An arginine on one of the target's helices marked the site, its positive charge lying near a run of acidic residues from a loop and strand much further along the chain. The target was a transcriptional repressor from a Myxococcales bacterium, possibly just one domain of it, and the binder was a 126-residue nanobody.

Target sequence: MAKRSTRQKRAIEQVLHHARGPLSARQIQAKASELCGSLSLATVYRIVATGAEAGDLVTVHLEDNVTRYEDKNRKHHHHFLCEDCEEVIDIQLPCETLAHRLPEGYAVTRHEITLYGRCAECA

Starting nanobody: QVQLQESGGGLVAAGGSLRLSCAASGNVDIIAQMGWYRQAPGKERELVASIFRSGRAAYADSVKGRFTISRDNAKNTVYLAMASLKPEDTAVYYCAAKDFGSPPSRGLLEERVSYWGQGTQVTVSS

A model of the two together, with the target as the first chain:
Amino acid sequence: MAKRSTRQKRAIEQVLHHARGPLSARQIQAKASELCGSLSLATVYRIVATGAEAGDLVTVHLEDNVTRYEDKNRKHHHHFLCEDCEEVIDIQLPCETLAHRLPEGYAVTRHEITLYGRCAECA
Amino acid sequence: QVQLQESGGGLVAAGGSLRLSCAASGNVDIIAQMGWYRQAPGKERELVASIFRSGRAAYADSVKGRFTISRDNAKNTVYLAMASLKPEDTAVYYCAAKDFGSPPSRGLLEERVSYWGQGTQVTVSS
Repeated sequence: MAKRSTRQKRAIEQVLHHARGPLSARQIQAKASELCGSLSLATVYRIVATGAEAGDLVTVHLEDNVTRYEDKNRKHHHHFLCEDCEEVIDIQLPCETLAHRLPEGYAVTRHEITLYGRCAECA
Repeated sequence: QVQLQESGGGLVAAGGSLRLSCAASGNVDIIAQMGWYRQAPGKERELVASIFRSGRAAYADSVKGRFTISRDNAKNTVYLAMASLKPEDTAVYYCAAKDFGSPPSRGLLEERVSYWGQGTQVTVSS
């Protein structure tokens, strides 16, 4: 049988793998404890910090000043933050037209778009 | 893992006021949404008011303008200020909380409640 810390790490990894967007430590704690049993917020912070330092996780920072984490293998995308339930989902937007609104000779190398509002369940 | 403790219930004359409190303890960091339900004798339990960590609140139509829910995140406590009480408000009032593991919802849906308090009796005499 796996050690407690190994089960906790696997539960956190599973939660992040199946998430629809980056998750906060509080969200990870609540969701992962359903898989591995009791799980403290301190343990979550330790595991995600180790994963971020190892390059296995990426941190995401939006304007609500909440640090969120996602699997390093997720592709770049835009975000929608529900201001009520605090969930963030990855969204696709048609970005092709943005370059056409720039002055002549300007070039886009990257962009990020975040939408804020209420999700369908909280509206 | 989370315990909810209500206080402030009692007997009050119609037109009077009461203030209920609900203190959360234990793994309080996982609490996403809190609120109040009530159940009158012979009736189904109904949502009275709910509040997000942001402070945004929702109310049942029957209590709008008379009841105010508020939340002190530092104390992990939610309050229900009840004014202009009517005999129809007589019920057992239950504190309820949803954690971040439950699916998101517009209000504090009963099937999504993660933790319940023991209940506190409010009796409004005519």

All structures and effects here were computed, by modelling each complex and comparing the interfaces, and none was measured. Residues are numbered sequentially along each chain, not by an antibody scheme.

At the start, the nanobody's CDR1 lay against the target's helical face, around Arg26, Gln29, Ala30 and Leu41. CDR2 met Asp84, Glu86, Arg118 and Cys122, while CDR3 spanned both regions. Each mutant carried one swap and was compared with the best design so far.

## Gly107Tyr in CDR3

The binder's Gly107 had no lasting contact with the target. Tyrosine in its place was predicted to improve binding, and the swap was carried forward. The new ring made no steady contact either, so the contacts do not explain the gain. Replacing a flexible glycine may have steadied the loop.

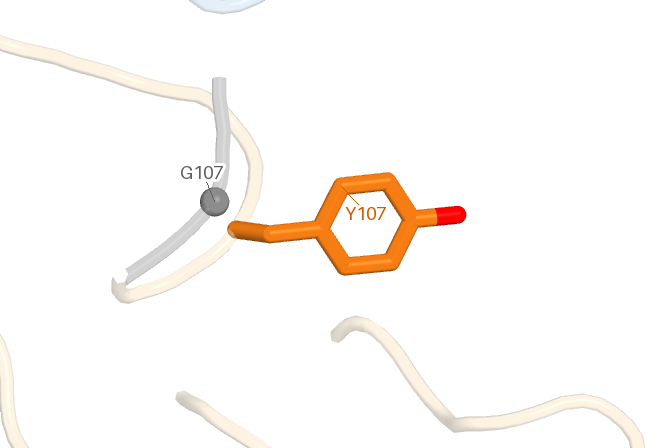
Gly107Tyr, with no target residue near enough to draw; close-ups show the old side chain in gray, the new one in orange and target residues in blue. Only one of the repeated predictions is pictured each time, with dashes for its possible hydrogen bonds; the description keeps to bonds found in a majority of the models.

## Phe52Tyr in CDR2

The binder's Phe52 rested against the target's Asp84 and Cys122. Adding a hydroxyl to make tyrosine was predicted to be damaging. Tyr52 kept both neighbours and also reached Cys85, but the hydroxyl may have been partly buried without a hydrogen bond to repay the loss of water.

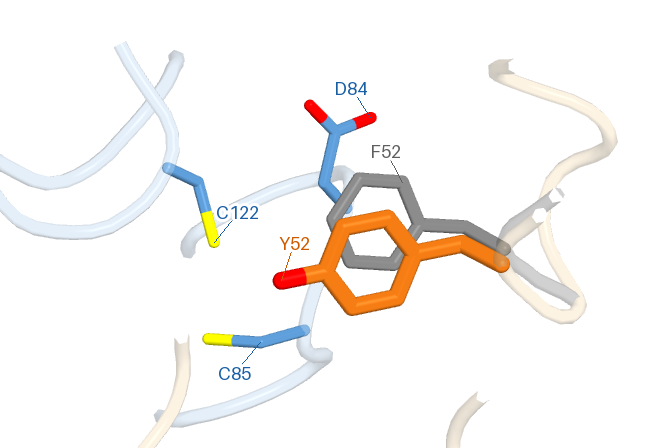
Phe52Tyr beside the target's Asp84, Cys85 and Cys122.

## Gly101Pro in CDR3

Proline replaced the binder's Gly101, which only grazed Ala30, Lys31 and Glu34 on the target helix. This was predicted to impair binding severely, and the complex could not be modelled with confidence. Proline restricts the backbone and removes its amide hydrogen, which may have disrupted the loop's shape.

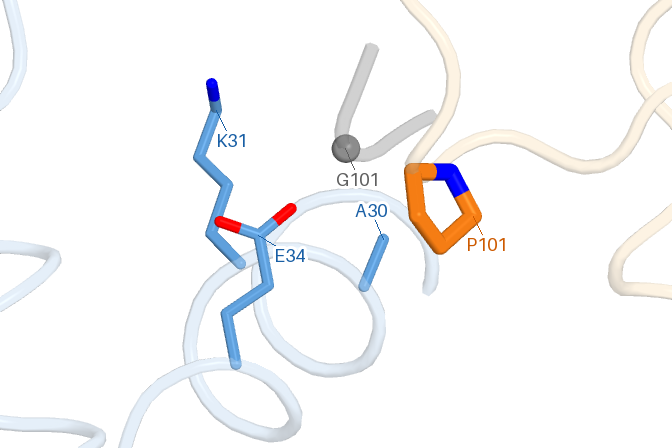
Gly101Pro with the target's Ala30, Lys31 and Glu34.

## Phe52Asn in CDR2

This mutant exchanged the binder's ring on target Asp84 and Cys122 for asparagine. The swap was predicted to be highly damaging, and no reliable pose emerged. A short polar amide probably could not replace the broad nonpolar surface of phenylalanine.

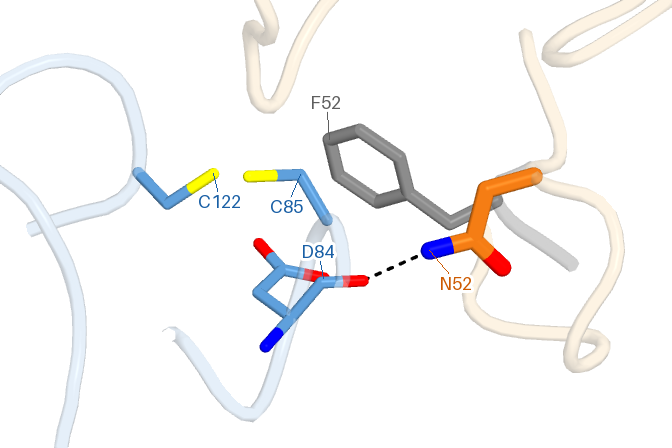
Phe52Asn near the target's Asp84, Cys85 and Cys122.

## Arg53His in CDR2

The binder's Arg53 formed a salt bridge with the target's Glu86 and lay against Arg26, despite their shared positive charge. Histidine here was predicted to impair binding greatly, leaving the binder's placement uncertain. Being shorter and mostly neutral, it was unlikely to sustain the bridge.

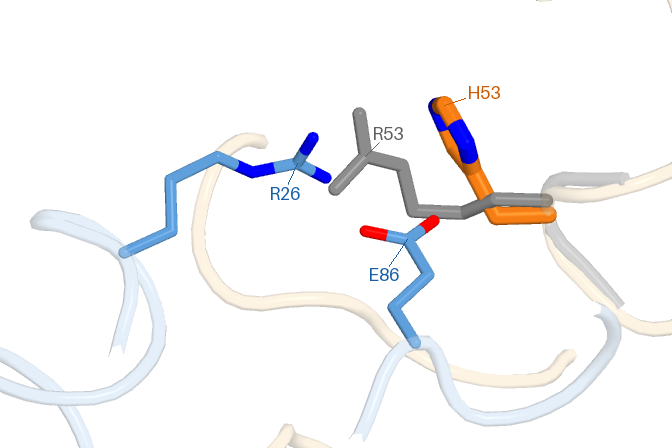
Arg53His with the target's Arg26 and Glu86.

## Arg53Glu in CDR2

Glutamate reversed the charge of the binder residue lying between the target's Arg26 and Glu86. The reversal was predicted to be very damaging, and the model found no convincing arrangement. An acid could in principle pair with Arg26, but it would also repel Glu86, apparently the more important partner.

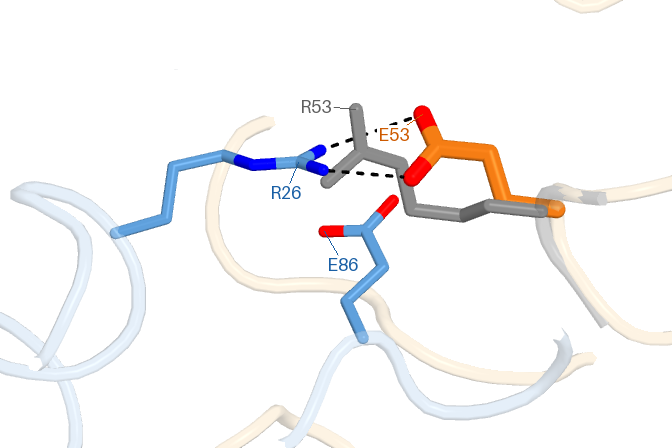
Arg53Glu alongside the target's Arg26 and Glu86.

## Phe100Gln in CDR3

The binder's Phe100 lay across the target's Arg26, Gln27 and Glu86, linking helix and strand. Changing it to glutamine was predicted to impair binding. Gln100 held only Gln27, and other packing fell away: binder Asp29 from target Leu41, binder Ile30 from Ala30, and binder Arg53 from Arg26. The flat ring, well suited to lying against an arginine, seems to have helped seat the neighbouring loops too.

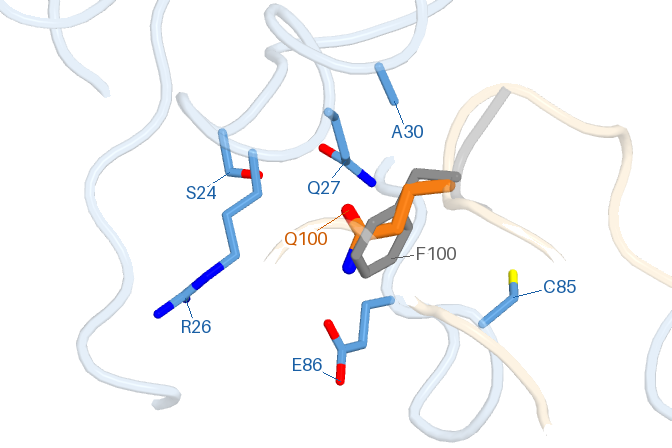
Phe100Gln among the target's Ser24, Arg26, Gln27, Ala30, Cys85 and Glu86.

## Phe52Lys in CDR2

Lysine took the place of the binder's Phe52, which packed against target Asp84 and Cys122. The mutant was predicted to impair binding sharply and yielded no trustworthy pose. Although target acids were close by, a positive charge on a flexible chain apparently could not make up for the ring's packing.

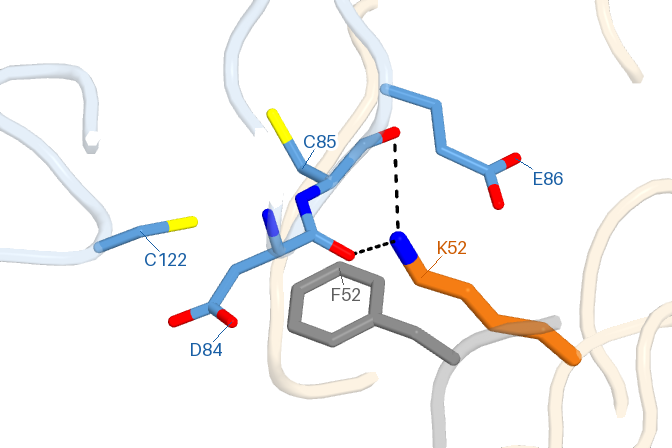
Phe52Lys with the target's Asp84, Cys85, Glu86 and Cys122.

## Arg53Thr in CDR2

The binder's Arg53, paired with target Glu86 and touching Arg26, became threonine. This swap was predicted to be severely damaging, with no dependable model of the complex. Threonine removed any repulsion from Arg26, but presumably lacked both the reach and the charge to hold Glu86.

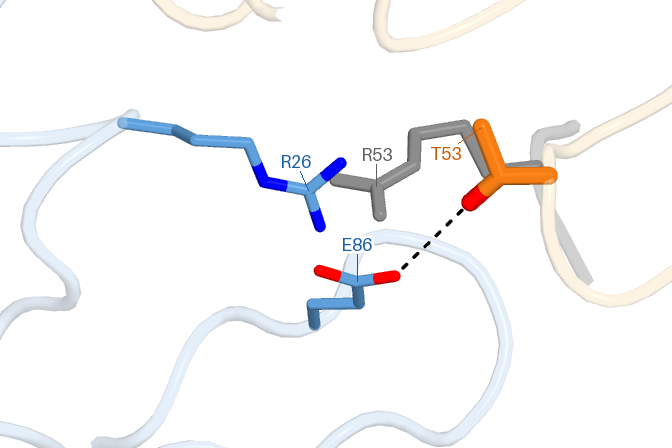
Arg53Thr near the target's Arg26 and Glu86.

## Asp29Ser in CDR1

The binder's Asp29 packed against the target's Arg26 and Leu41 and made a salt bridge with Arg26. Serine was predicted to be advantageous, and it joined Tyr107 in the best design so far. Ser29 gave up the bridge but stayed on Leu41, with a backbone hydrogen bond to Arg26 and a new hydrogen bond to target Gln29. A small neutral hydroxyl may suit this spot beside a leucine better than a charge, and exposed salt bridges often contribute little.

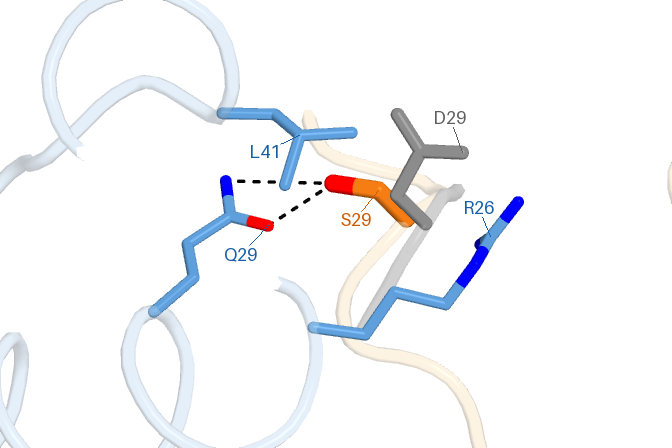
Asp29Ser with the target's Arg26, Gln29 and Leu41.

## Gly101Ala in CDR3

Alanine added a methyl group at the binder's Gly101, which lightly brushed target Ala30, Lys31 and Glu34. The addition was predicted to improve binding and was kept. Ala101 packed against all of those residues, suggesting that the methyl filled a small gap along the helix without the backbone restriction of proline.

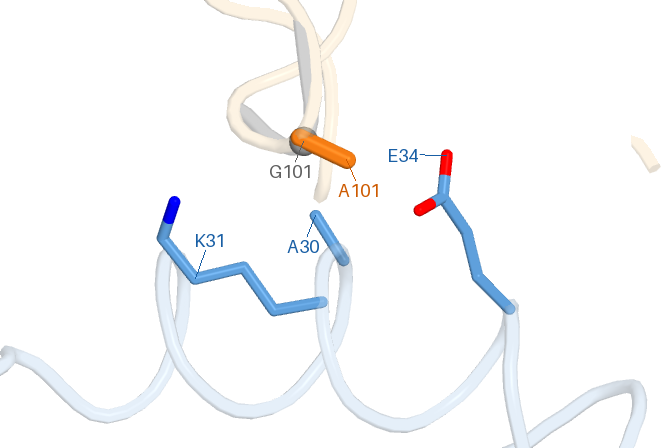
Gly101Ala against the target's Ala30, Lys31 and Glu34.

## Phe52Trp in CDR2

Tryptophan enlarged the binder's ring that sat on target Asp84 and Cys122. The larger residue was predicted to be damaging. Trp52 extended to Cys85, as tyrosine had, while binder Arg53 lost its packing against Glu86. The extra bulk may have nudged the adjacent arginine out of position.

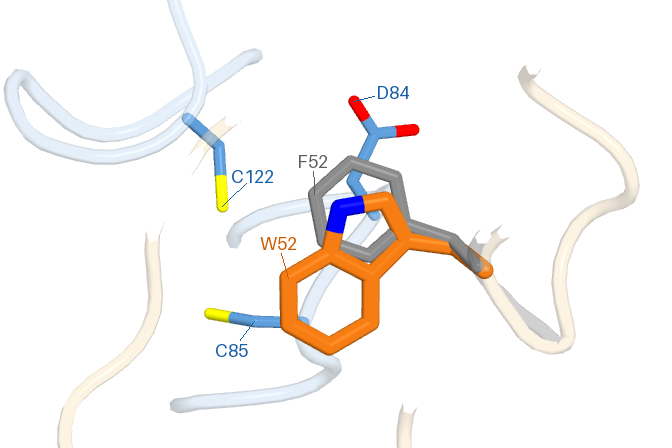
Phe52Trp beside the target's Asp84, Cys85 and Cys122.

## Phe52Met in CDR2

In this mutant, methionine replaced the binder's Phe52 against target Asp84 and Cys122. It was predicted to impair binding, although Met52 retained both contacts. Elsewhere, the binder's Ala101 gained a backbone hydrogen bond to Lys31, Pro103 met Glu87 and Ser105 met Glu121. However, its Ser29 lost packing on Arg26, Arg53 on Glu86 and Pro104 on Glu121. A flexible chain perhaps set the binder's position less precisely than a rigid ring.

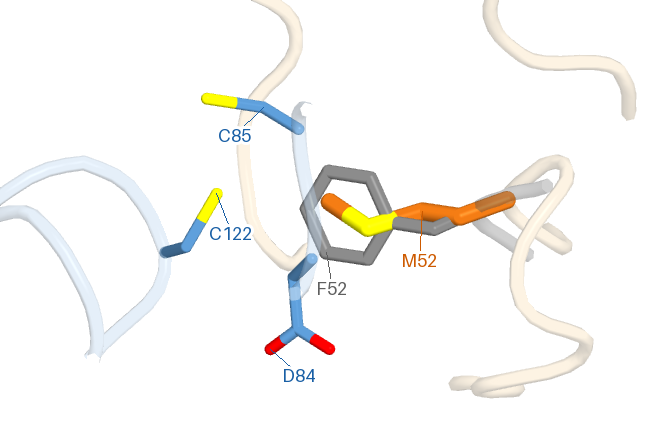
Phe52Met with the target's Asp84, Cys85 and Cys122.

## Arg53Phe in CDR2

Phenylalanine was substituted for the binder's Arg53, which touched target Arg26 and bridged to Glu86. The change was predicted to be strongly damaging, and the pose was unreliable. A ring can stack on an arginine but cannot form a salt bridge, so this result again pointed to the pairing with Glu86.

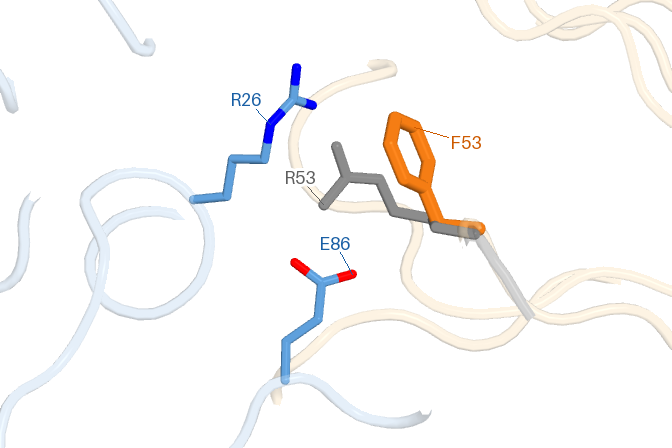
Arg53Phe laid onto the earlier design's pose, with the target's Arg26 and Glu86.

## Ser105Tyr in CDR3

The binder's Ser105 made only glancing contact with the target's Glu121 and Cys122. Tyrosine was predicted to be tolerated, with about the same result, and serine was retained. Tyr105 was equally peripheral, probably because this position leaves its side chain largely in solvent.

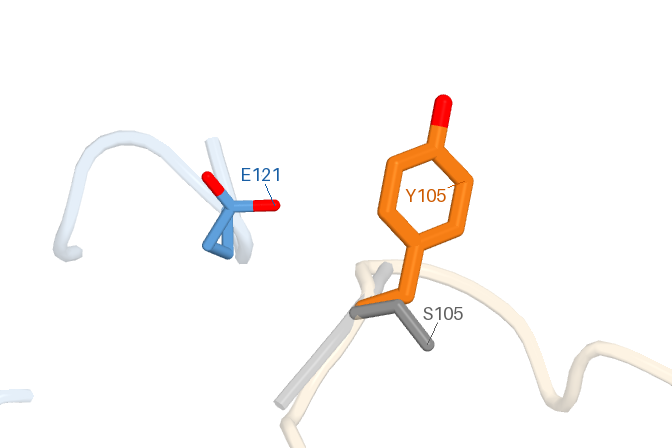
Ser105Tyr near the target's Glu121.

## Phe52Leu in CDR2

Leucine put a branched aliphatic group where the binder's Phe52 touched target Asp84 and Cys122. This was predicted to be damaging. Leu52 kept Asp84 but no longer reached Cys122. The CDR3 contacts gained with methionine reappeared, while binder Ser29 and Arg53 lost packing on Arg26, and Phe100 on Glu86. Nonpolar character alone seemed insufficient without the ring's length and flat shape.

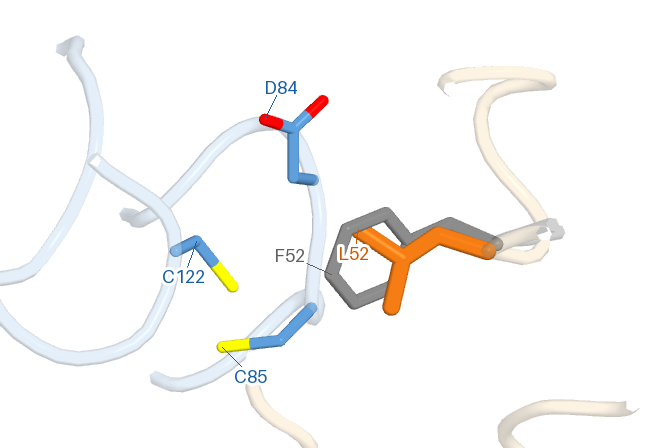
Phe52Leu with the target's Asp84, Cys85 and Cys122.

## Pro104Thr in CDR3

The binder's Pro104 rested on the target's Cys85 and Glu121. A swap to threonine was predicted to leave binding essentially unchanged and was not carried forward. Thr104 stayed on Cys85 and let go of Glu121, which suggests that neither that contact nor the proline ring was critical.

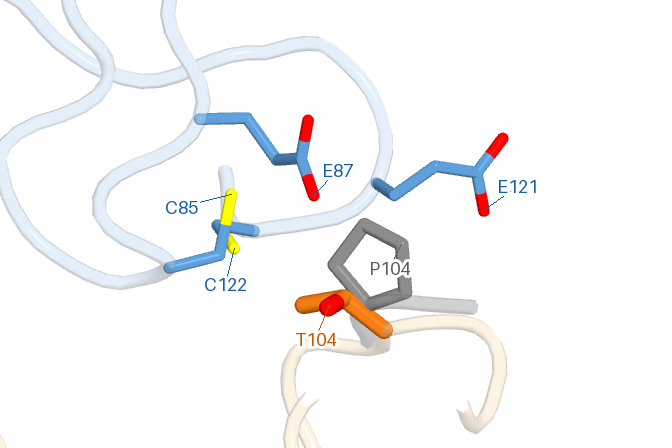
Pro104Thr among the target's Cys85, Glu87, Glu121 and Cys122.

## Ala101Leu in CDR3

The binder's Ala101, nestled against target Ala30, Lys31 and Glu34, was enlarged to leucine. This mutant was predicted to impair binding heavily. Leu101 touched only Glu34. The binder's Arg53 lost both its packing and its salt bridge with Glu86, and Ser29 lost packing on Arg26, though binder Arg112 gained a bridge to Glu121. Leucine was probably too large for the gap and shifted the whole nanobody.

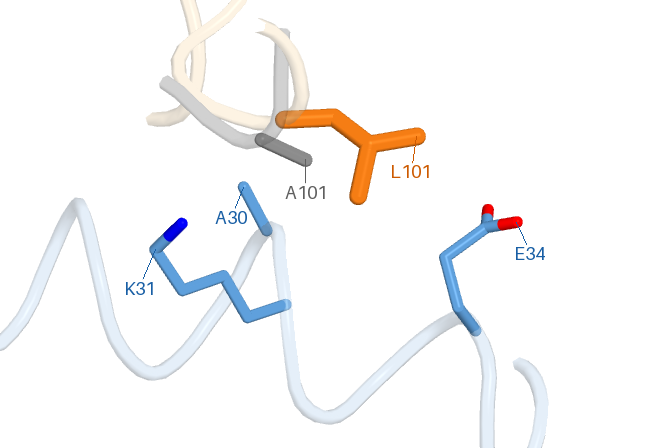
Ala101Leu with the target's Ala30, Lys31 and Glu34.

## The resulting design

The best design overall combined Gly107Tyr, Asp29Ser and Gly101Ala. It was predicted to bind far better than the starting nanobody, and its interface was modelled with confidence.

Final nanobody: QVQLQESGGGLVAAGGSLRLSCAASGNVSIIAQMGWYRQAPGKERELVASIFRSGRAAYADSVKGRFTISRDNAKNTVYLAMASLKPEDTAVYYCAAKDFASPPSRYLLEERVSYWGQGTQVTVSS

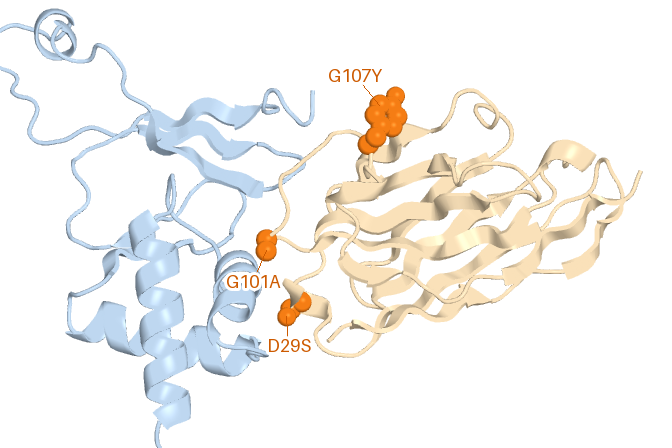
The whole final complex, with the target in pale blue, the binder in pale orange and the side chains that differ from the start as orange spheres.

## What the target wants from a binder

The predictions favored a binder that spanned the Arg26 helix and the acidic stretch around Asp84 and Glu86, anchored by its positions 52, 53 and 100. Position 53 called for arginine, long and positive, facing Glu86. Position 52 preferred phenylalanine against Asp84 and Cys122: other aromatic or aliphatic residues fared worse, and asparagine or lysine much worse. At position 100, phenylalanine across Arg26, Gln27 and Glu86 outperformed glutamine, the only alternative tried.

Along the helix, the models favored small side chains: serine at binder position 29, hydrogen bonding to target Gln29, and alanine at 101. Tyrosine was preferred over glycine at 107, without a direct contact to explain it, and positions 104 and 105 each tolerated the swap tested. The binder's Asn27, Ile30, Ser54, Arg56 and Arg106 also contacted the target, but were never varied.

The predictions argued against proline or leucine-sized bulk at 101, against giving up the salt bridge to Glu86, and against trading the phenylalanine rings for polar side chains.